Scientist: The target is the copper chaperone PCu(A)C from Oxalobacteraceae.

Target sequence: MSLRSVSLFFCALAISVSAHAHEYTVGALHIGHPHARATVPGQPSGGAFLSIENTGKDADKLISVSTPAAKSAEIHTMSMDGNVMKMREVGEIALAPAATVDMKPGNGYHIMLIGLTQPLKAGDKFPLTLTFQKAGKIEVSVSVTDMSGKSPEAMHQH

Starting minibinder: QSEEEIIEAIKNGRGESPFLNTLVLEHPDRVEILRAYYSDDGRYLIVIWEFDGRRFTLDQELPKQ

Computed backbone of the complex, before any changes:
Amino acid sequence: MSLRSVSLFFCALAISVSAHAHEYTVGALHIGHPHARATVPGQPSGGAFLSIENTGKDADKLISVSTPAAKSAEIHTMSMDGNVMKMREVGEIALAPAATVDMKPGNGYHIMLIGLTQPLKAGDKFPLTLTFQKAGKIEVSVSVTDMSGKSPEAMHQH
Amino acid sequence: QSEEEIIEAIKNGRGESPFLNTLVLEHPDRVEILRAYYSDDGRYLIVIWEFDGRRFTLDQELPKQ
């Protein structure tokens, strides 16, 4: 058995464990890949992103978010009216049965972190509490990533 | 605070929009900020900007705090 074969087997096992450790479950809701972009010093607000899959037969809602990393946190959405991009706080995210909400920079939902207590540095982690109407509360660990992000092709409509 | 100061803050990723902050830091040569101002009631940030020459308007609701 070659050394590369043993290393690949070991890496595959470690990767599988890490992938499962970064997914959270509360009731029938699966929360994946909670992350935030690094910020520069003096940046007043940050953005956090995650996915929520409702694998159950009952609808639920994300009704609030909170974190000690900021003075407050809000659920925001982006909408387009022609070339006008409107960013607005919403009170909740509906989670229909079998639906997946995948938060991304640009179009759709994101979590706005308001009044950051410290800059978010790549490699840092911070707690974020999600409150669901039916499933209750869960705390997830948000991983701060570097500034390498997607191009604005995600803003391209049509 | 002058419009030039607001624009400069946005260009350096220190504006009120996490979306624009990320975009200008990742793609500084592709983003141009043309106008930036607060609404009269201070509830909104309005930014007129371009990406690869295509014009957009950001209308960002600000935190009530």

Colleague: All structures and outcomes here are computed, not measured, with each effect resting on a model's assessment of the interface.

Scientist: The first round changes the binder by p.Arg30Glu, p.Tyr44Lys, p.Asp59Gln and p.Gln60Arg. Arg30 grazes target Ser151, Tyr44 rests on target Arg88, and Gln60 on target Met87. Asp59 pairs with the target's strand and salt-bridges Arg88. Tighter, looser or the same?

Colleague: Much looser, by prediction, so the starting design remains the baseline. Gln59 keeps the strand pairing and Arg60 still meets Met87, but positions 44 and 59 both release Arg88. Losing that hold may be the main cost.

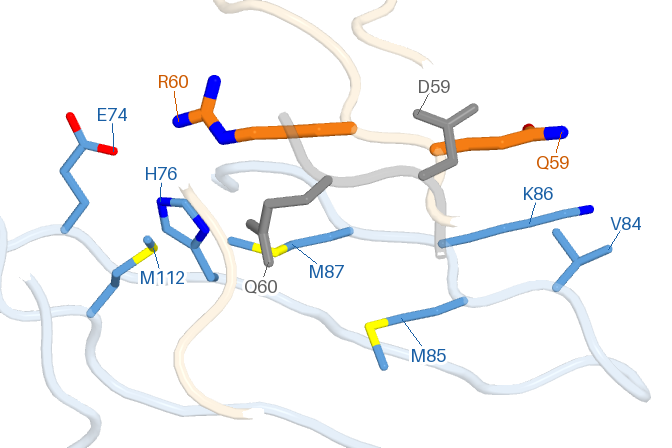
Binder changes p.Asp59Gln and p.Gln60Arg near target Val84 to Met87, with old side chains gray, new ones orange and target residues blue. Dashes in these pictures mark polar contacts in a single prediction; only those that persist from model to model count as bonds in the text.

Scientist: Next come p.Arg14Gln, p.Phe19Tyr, p.His27Trp and p.Glu61Trp. Arg14 hydrogen-bonds to target Pro41, Phe19 covers target Met85 and Met87, His27 skims target Lys150 and Ser151, and Glu61 lies along target Met87 to Glu89. True or false: this costs binding.

Colleague: False; predicted binding is retained, and the baseline stays. Tyr19 and Trp27 add contacts around target Lys150, while Trp61 keeps its backbone pairing. Losses, including binder Glu26's salt bridge to target Arg37, may offset the gains.

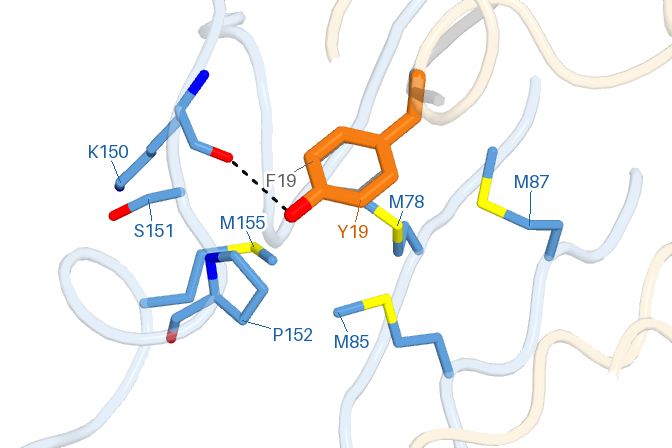
Binder change p.Phe19Tyr with target Met78, Met85, Lys150 and Met155.

Scientist: Do p.Leu58Ile and p.Glu61Asn improve complementarity? Both sit in the binder's pairing strand, Leu58 against target Met85 and Met87, Glu61 beside target Arg88.

Colleague: No, modelled binding worsens, and both are dropped. The new residues keep the same partners, so the contacts don't explain the decline.

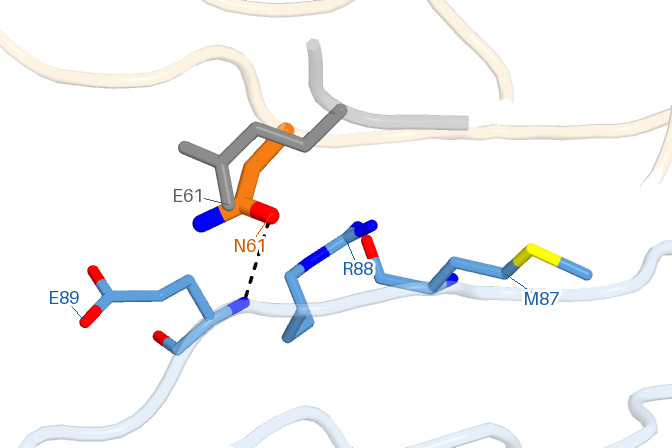
Binder change p.Glu61Asn with target Met87, Arg88 and Glu89.

Scientist: Binder Tyr44 and Glu61 both lean on target Arg88. Does a variant with p.Tyr44Glu and p.Glu61Gln outperform the baseline?

Colleague: No, they are predicted to perform alike, so the baseline holds. Glu44 only brushes Arg88, while Gln61 preserves glutamate's contacts. Neither the ring at 44 nor the charge at 61 seems essential.

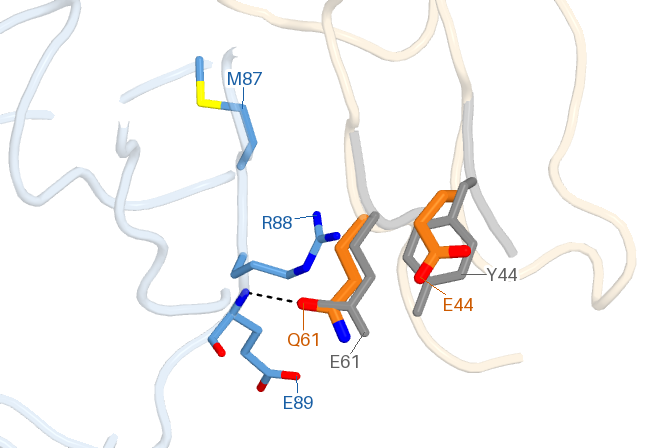
Binder changes p.Glu61Gln and p.Tyr44Glu with target Met87, Arg88 and Glu89.

Scientist: Suppose we introduce p.Phe19Leu and p.Pro63Phe. Phe19 sits over target Met85 and Met87, and Pro63 against target Ile114. What happens?

Colleague: Binding is expected to weaken, so neither is kept. Phe63 adds target Glu74, but Leu19 makes no lasting contact. Aromatic rings nestle well against methionine, and leucine may lack the reach.

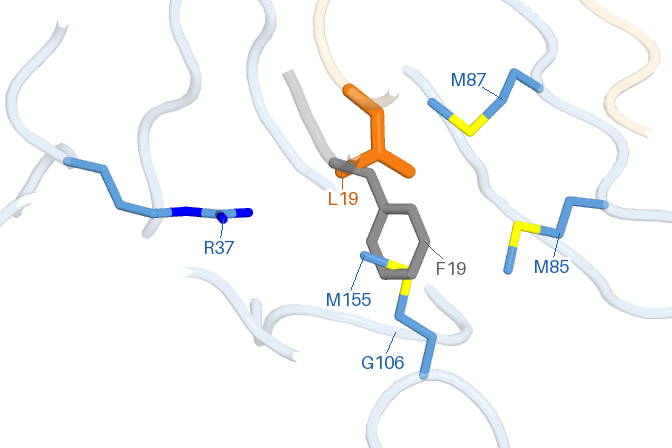
Binder change p.Phe19Leu with target Met85, Met87 and Met155.

Scientist: Your verdict on p.Pro18Trp, p.Thr57Leu, p.Leu58Phe and p.Pro63Met? Pro18 touches target Ser45, Gly46 and Met112. Thr57 and Leu58 run along the target's strand, and Pro63 meets target Ile114.

Colleague: About the same in the model, leaving the baseline in place. Trp18 spreads across target Gly47 and Phe49 and hydrogen-bonds to target His110. Leu57 and Phe58 keep their partners, and Met63 adds target Glu74. The extra contact brings no net predicted gain.

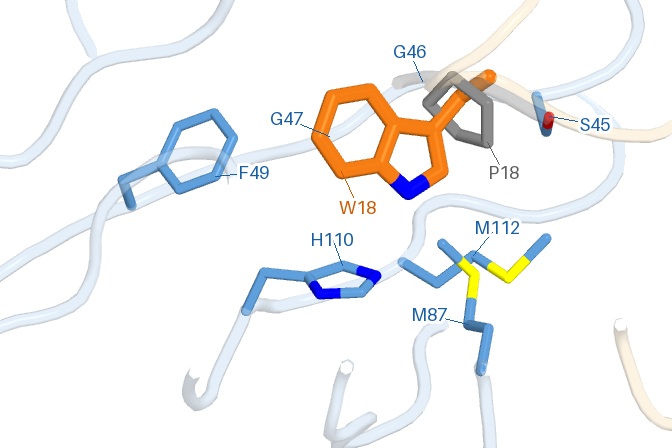
Binder change p.Pro18Trp with target Ser45, Gly46, Gly47, Phe49 and His110.

Scientist: Binder Asn21, in a helix, touches target Gln43, and Arg55, in the pairing strand, grazes target Asn83. True or false: p.Asn21Ile with p.Arg55Glu costs binding.

Colleague: False; predicted binding improves, making this the baseline. Ile21 still meets Gln43, and Glu55 makes a backbone hydrogen bond to Asn83. A longer strand pairing or a greasier contact could explain it, but the two changes can't be separated.

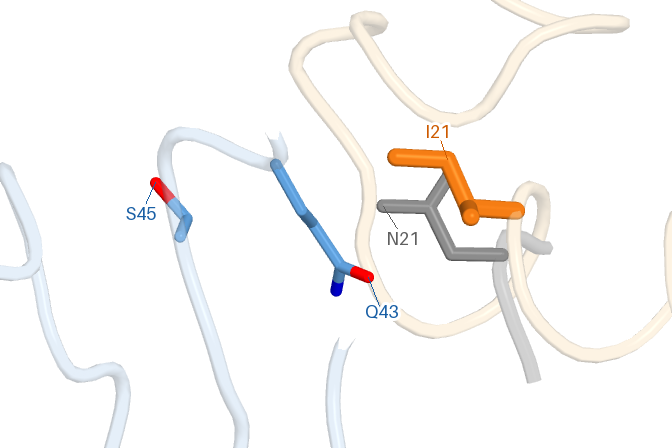
Binder change p.Asn21Ile with target Gln43 and Ser45.

Scientist: Do p.Glu55Asp and p.Glu61Arg improve the fit? Those glutamates lie at opposite ends of the pairing, by target Asn83 and Arg88.

Colleague: No, predicted binding falls sharply, and both are discarded. The model cannot place the binder reliably. Arg61 might repel target Arg88, and aspartate tends to suit strands poorly.

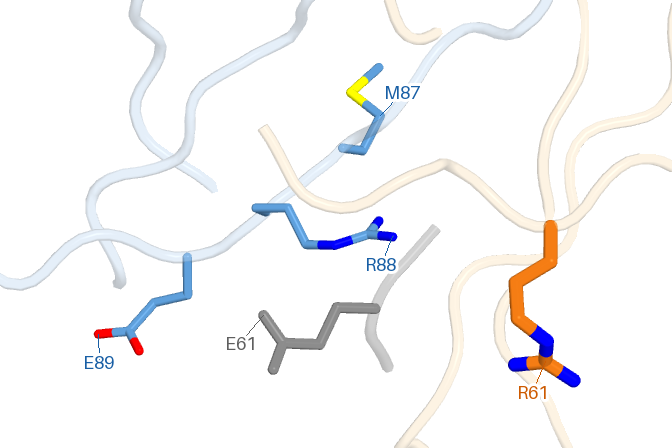
Binder change p.Glu61Arg, laid onto the earlier design's pose, with target Met87, Arg88 and Glu89.

Scientist: Binder Thr22 contacts target Met147, and Gln60 contacts target Met87. Does p.Thr22Met with p.Gln60Ile beat the baseline?

Colleague: No, it is predicted to do far worse and is set aside. Both contacts survive, and Met22 also reaches target Arg37. Nothing in the contacts accounts for so large a drop.

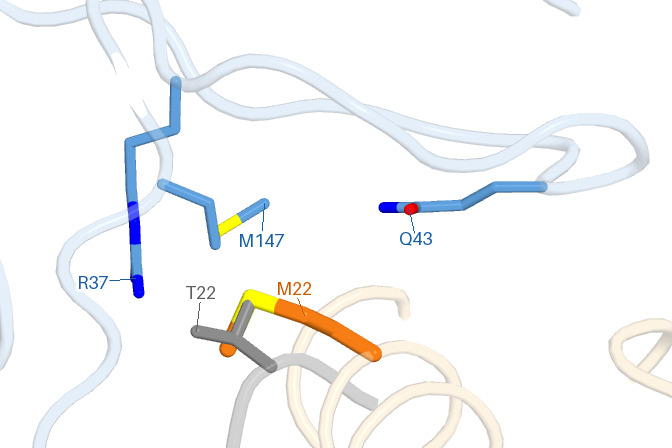
Binder change p.Thr22Met with target Arg37, Gln43 and Met147.

Scientist: What would p.Pro18Phe and p.Glu26Gln do? In the binder's helix, Pro18 lies by target Gly46, and Glu26 touches target Met147 and hydrogen-bonds to target Ser148.

Colleague: Binding would likely improve, and this becomes the baseline. Phe18 covers target Gly46, Gly47, Phe49 and His110, while Gln26 hydrogen-bonds to the Met147 backbone. Glycines leave room for a flat ring, but tryptophan's round brought no gain, so ring size or Gln26 may matter too.

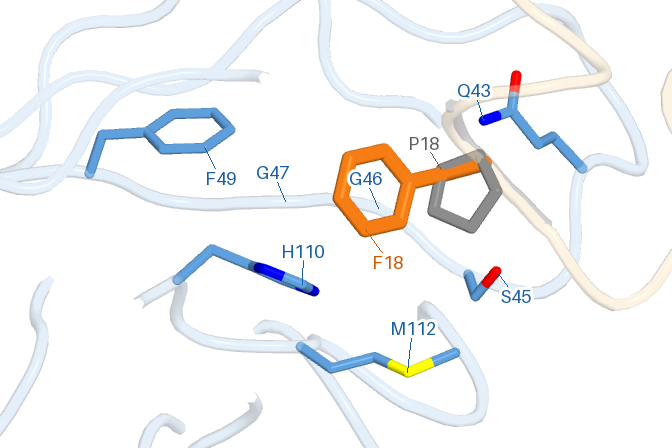
Binder change p.Pro18Phe with target Gly46, Gly47, Phe49 and His110.

Scientist: Now p.Leu23Val and p.Glu55Lys. Leu23 has no regular partner, and Glu55 bonds to target Asn83. Tighter, looser or the same?

Colleague: The same, as modelled, so neither is adopted. Val23 makes no lasting contact either, and Lys55 keeps the bond. It comes from the backbone, which probably explains why reversing the charge is tolerated.

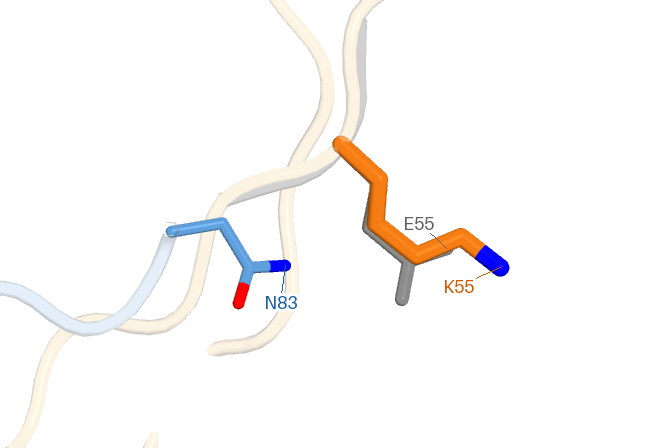
Binder change p.Glu55Lys with target Asn83.

Scientist: Take p.Gln26Arg, p.Glu55Gln, p.Leu58Lys and p.Lys64Arg. Gln26 holds target Met147, Glu55 target Asn83, and Leu58 target Met87, while Lys64 skims target Glu74 and Glu89. True or false: binding suffers.

Colleague: True, and heavily, by prediction; the baseline stands. No trustworthy complex emerges. Lys58 would put a charge against methionine, and Arg26 could repel target Arg37, though both explanations are guesses.

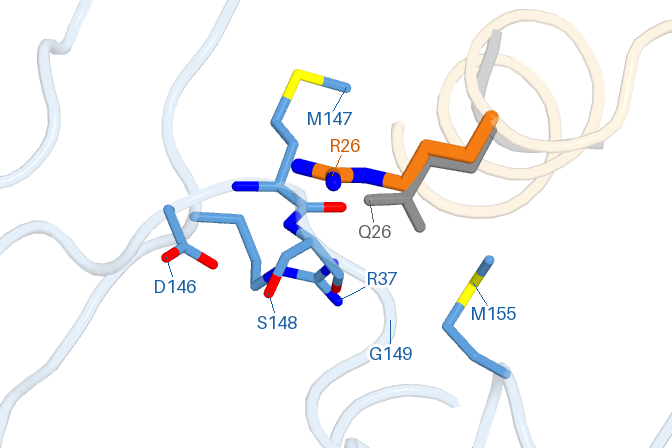
Binder change p.Gln26Arg, laid onto the earlier design's pose, with target Arg37, Met147 and Ser148.

Scientist: Is complementarity improved by p.Ala9Lys, p.Thr22Glu, p.Leu23Val and p.Arg54Lys? Of the old residues, only Thr22 has a steady partner, target Met147.

Colleague: Yes, predicted binding improves, and all four enter the baseline. Glu22 keeps Met147, salt-bridges target Arg37 and hydrogen-bonds to the target's Ser148 backbone. Lys9 and Val23 stay clear, and Lys54 only brushes the target. Charge pairing at 22 is the likeliest contributor, though it isn't isolated.

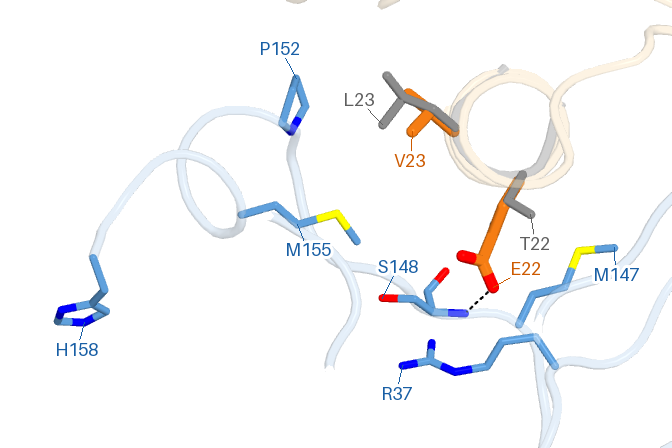
Binder changes p.Thr22Glu and p.Leu23Val with target Arg37, Met147 and Ser148.

Scientist: In a binder loop, Gly13 skims the target around Gly42, and Ser17 grazes target Met87. Does p.Gly13Phe with p.Ser17Thr outperform the baseline?

Colleague: No, it underperforms in the model and is dropped. Thr17 hydrogen-bonds to target Ser45, but Phe13 finds no partner, and the binder's helix loses contacts with target Val40, Met147 and Ser148. Replacing flexible glycine may reshape the loop and nudge the helix.

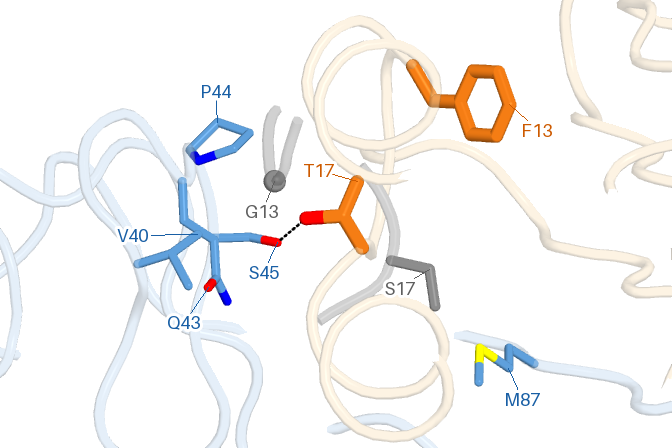
Binder changes p.Ser17Thr and p.Gly13Phe with target Val40, Gln43, Pro44 and Ser45.

Scientist: Suppose we make p.Ile21Pro, p.His27Pro, p.Phe51Tyr and p.Asp59Glu. Ile21 meets target Gln43, His27 target Gly149, Phe51 target Ser151 and Pro152, and Asp59 target Arg88. What follows?

Colleague: Binding would probably weaken greatly, so none is kept. Glu59 retains the salt bridge, but the other three lose their contacts, the binder shifts, and its Phe18 leaves the glycine patch. Proline lacks a backbone amide hydrogen and may distort the helix at 21.

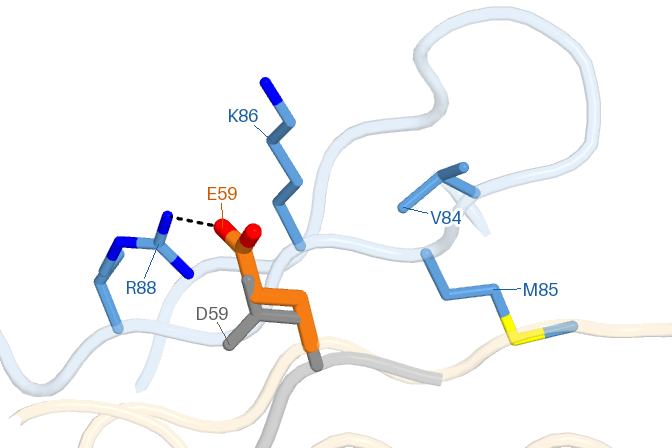
Binder change p.Asp59Glu with target Val84, Met85, Lys86 and Arg88.

Scientist: Your verdict on p.Arg14Val and p.Phe19Glu? Arg14 now only brushes target Gly42 and Pro44, while Phe19 touches target Met85, Met87 and Met155.

Colleague: Far looser, by prediction; the baseline is unchanged. Val14 stays peripheral, and Glu19 retains only Met87. A carboxylate probably suits this greasy cluster badly, consistent with tyrosine being tolerated and leucine accompanying a loss.

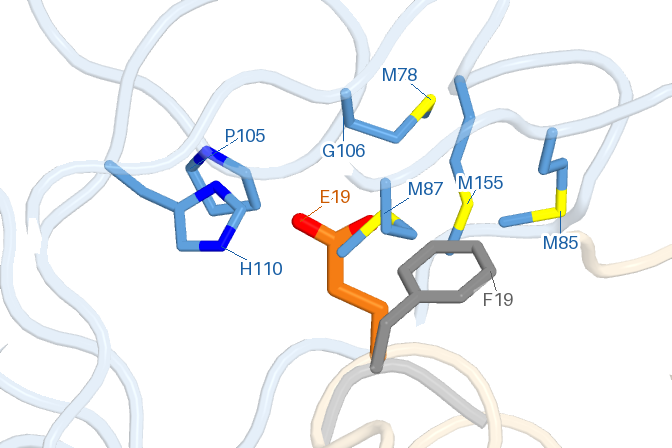
Binder change p.Phe19Glu with target Met85, Met87 and Met155.

Scientist: Consider p.Ser17Asp, p.Asp59Ser, p.Glu61Arg and p.Pro63Ile. Ser17 skims target Met87, Asp59 and Glu61 flank target Arg88, and Pro63 meets target Ile114. True or false: this costs binding.

Colleague: True; the predicted loss is large, and all are discarded. The model finds no dependable placement. Removing both acids near Arg88 while adding a positive charge plausibly disrupts the pairing.

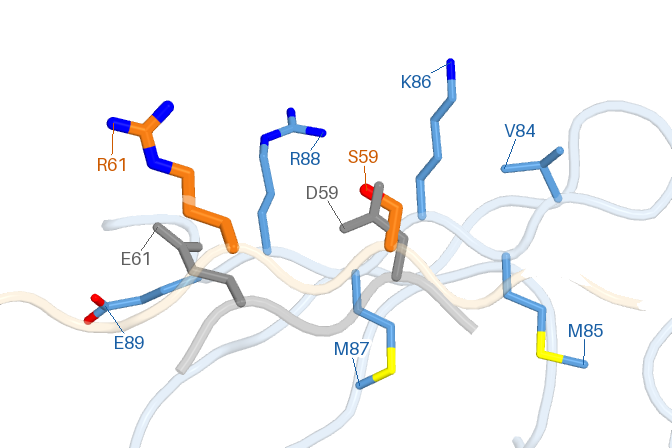
Binder changes p.Asp59Ser and p.Glu61Arg, with target Val84 to Glu89.

Scientist: Do p.Arg14Gln and p.Phe18Leu improve the fit? Arg14 grazes the target's Gly42 loop, and Phe18 spans target Gly46, Gly47, Phe49 and His110.

Colleague: No, computed binding worsens, so the baseline remains. Gln14 touches Gly42, while Leu18 reaches only target Ser45 and Gly46. Since Gln14 appeared in a neutral round, losing the ring is the likelier cause.

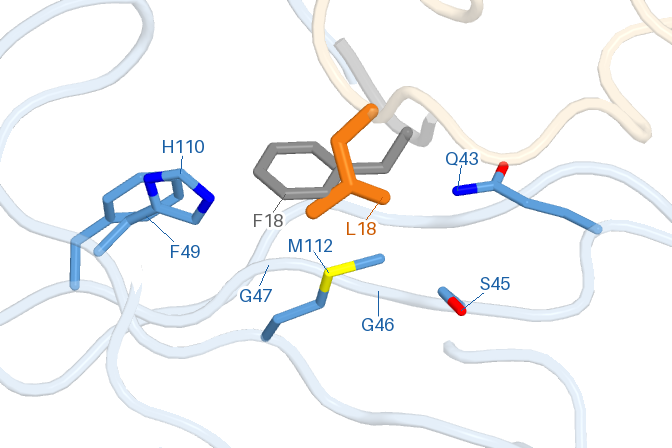
Binder change p.Phe18Leu with target Ser45, Gly46, Gly47, Phe49 and His110.

Scientist: Which design comes out best overall?

Colleague: The one carrying p.Ala9Lys, p.Pro18Phe, p.Asn21Ile, p.Thr22Glu, p.Leu23Val, p.Glu26Gln, p.Arg54Lys and p.Arg55Glu. Its interface is confidently modelled, and it is predicted to bind far better than the start.

Final sequence: QSEEEIIEKIKNGRGESFFLIEVVLQHPDRVEILRAYYSDDGRYLIVIWEFDGKEFTLDQELPKQ

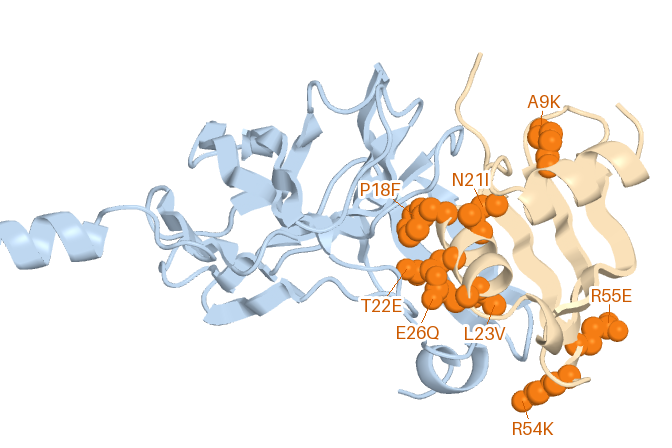
The final complex, with the target pale blue, the binder pale orange and side chains that differ from the start as orange spheres.

Scientist: So what does this target want from a binder?

Colleague: The predictions favor a strand and a helix working together. Binder residues 55 to 61 follow target Asn83 to Glu89, largely through backbone bonds, with a hydrophobic residue at 58 against target Met87 and Asp59 facing target Arg88. In the helix, they favor phenylalanine at 18 over the target's glycines, an aromatic at 19 among its methionines, and glutamate at 22 beside its Arg37. Ile21 and Gln26 belong to improving rounds, while binder Trp49, Phe51 and Phe56 gather around target Pro152.

They disfavor arginine at 61, charge at 19 or 58, leucine in place of the rings at 18 and 19, proline at 21, and bulk at 13. Every round combines changes, so these preferences are inferences, and more contacts alone do not ensure better predicted binding.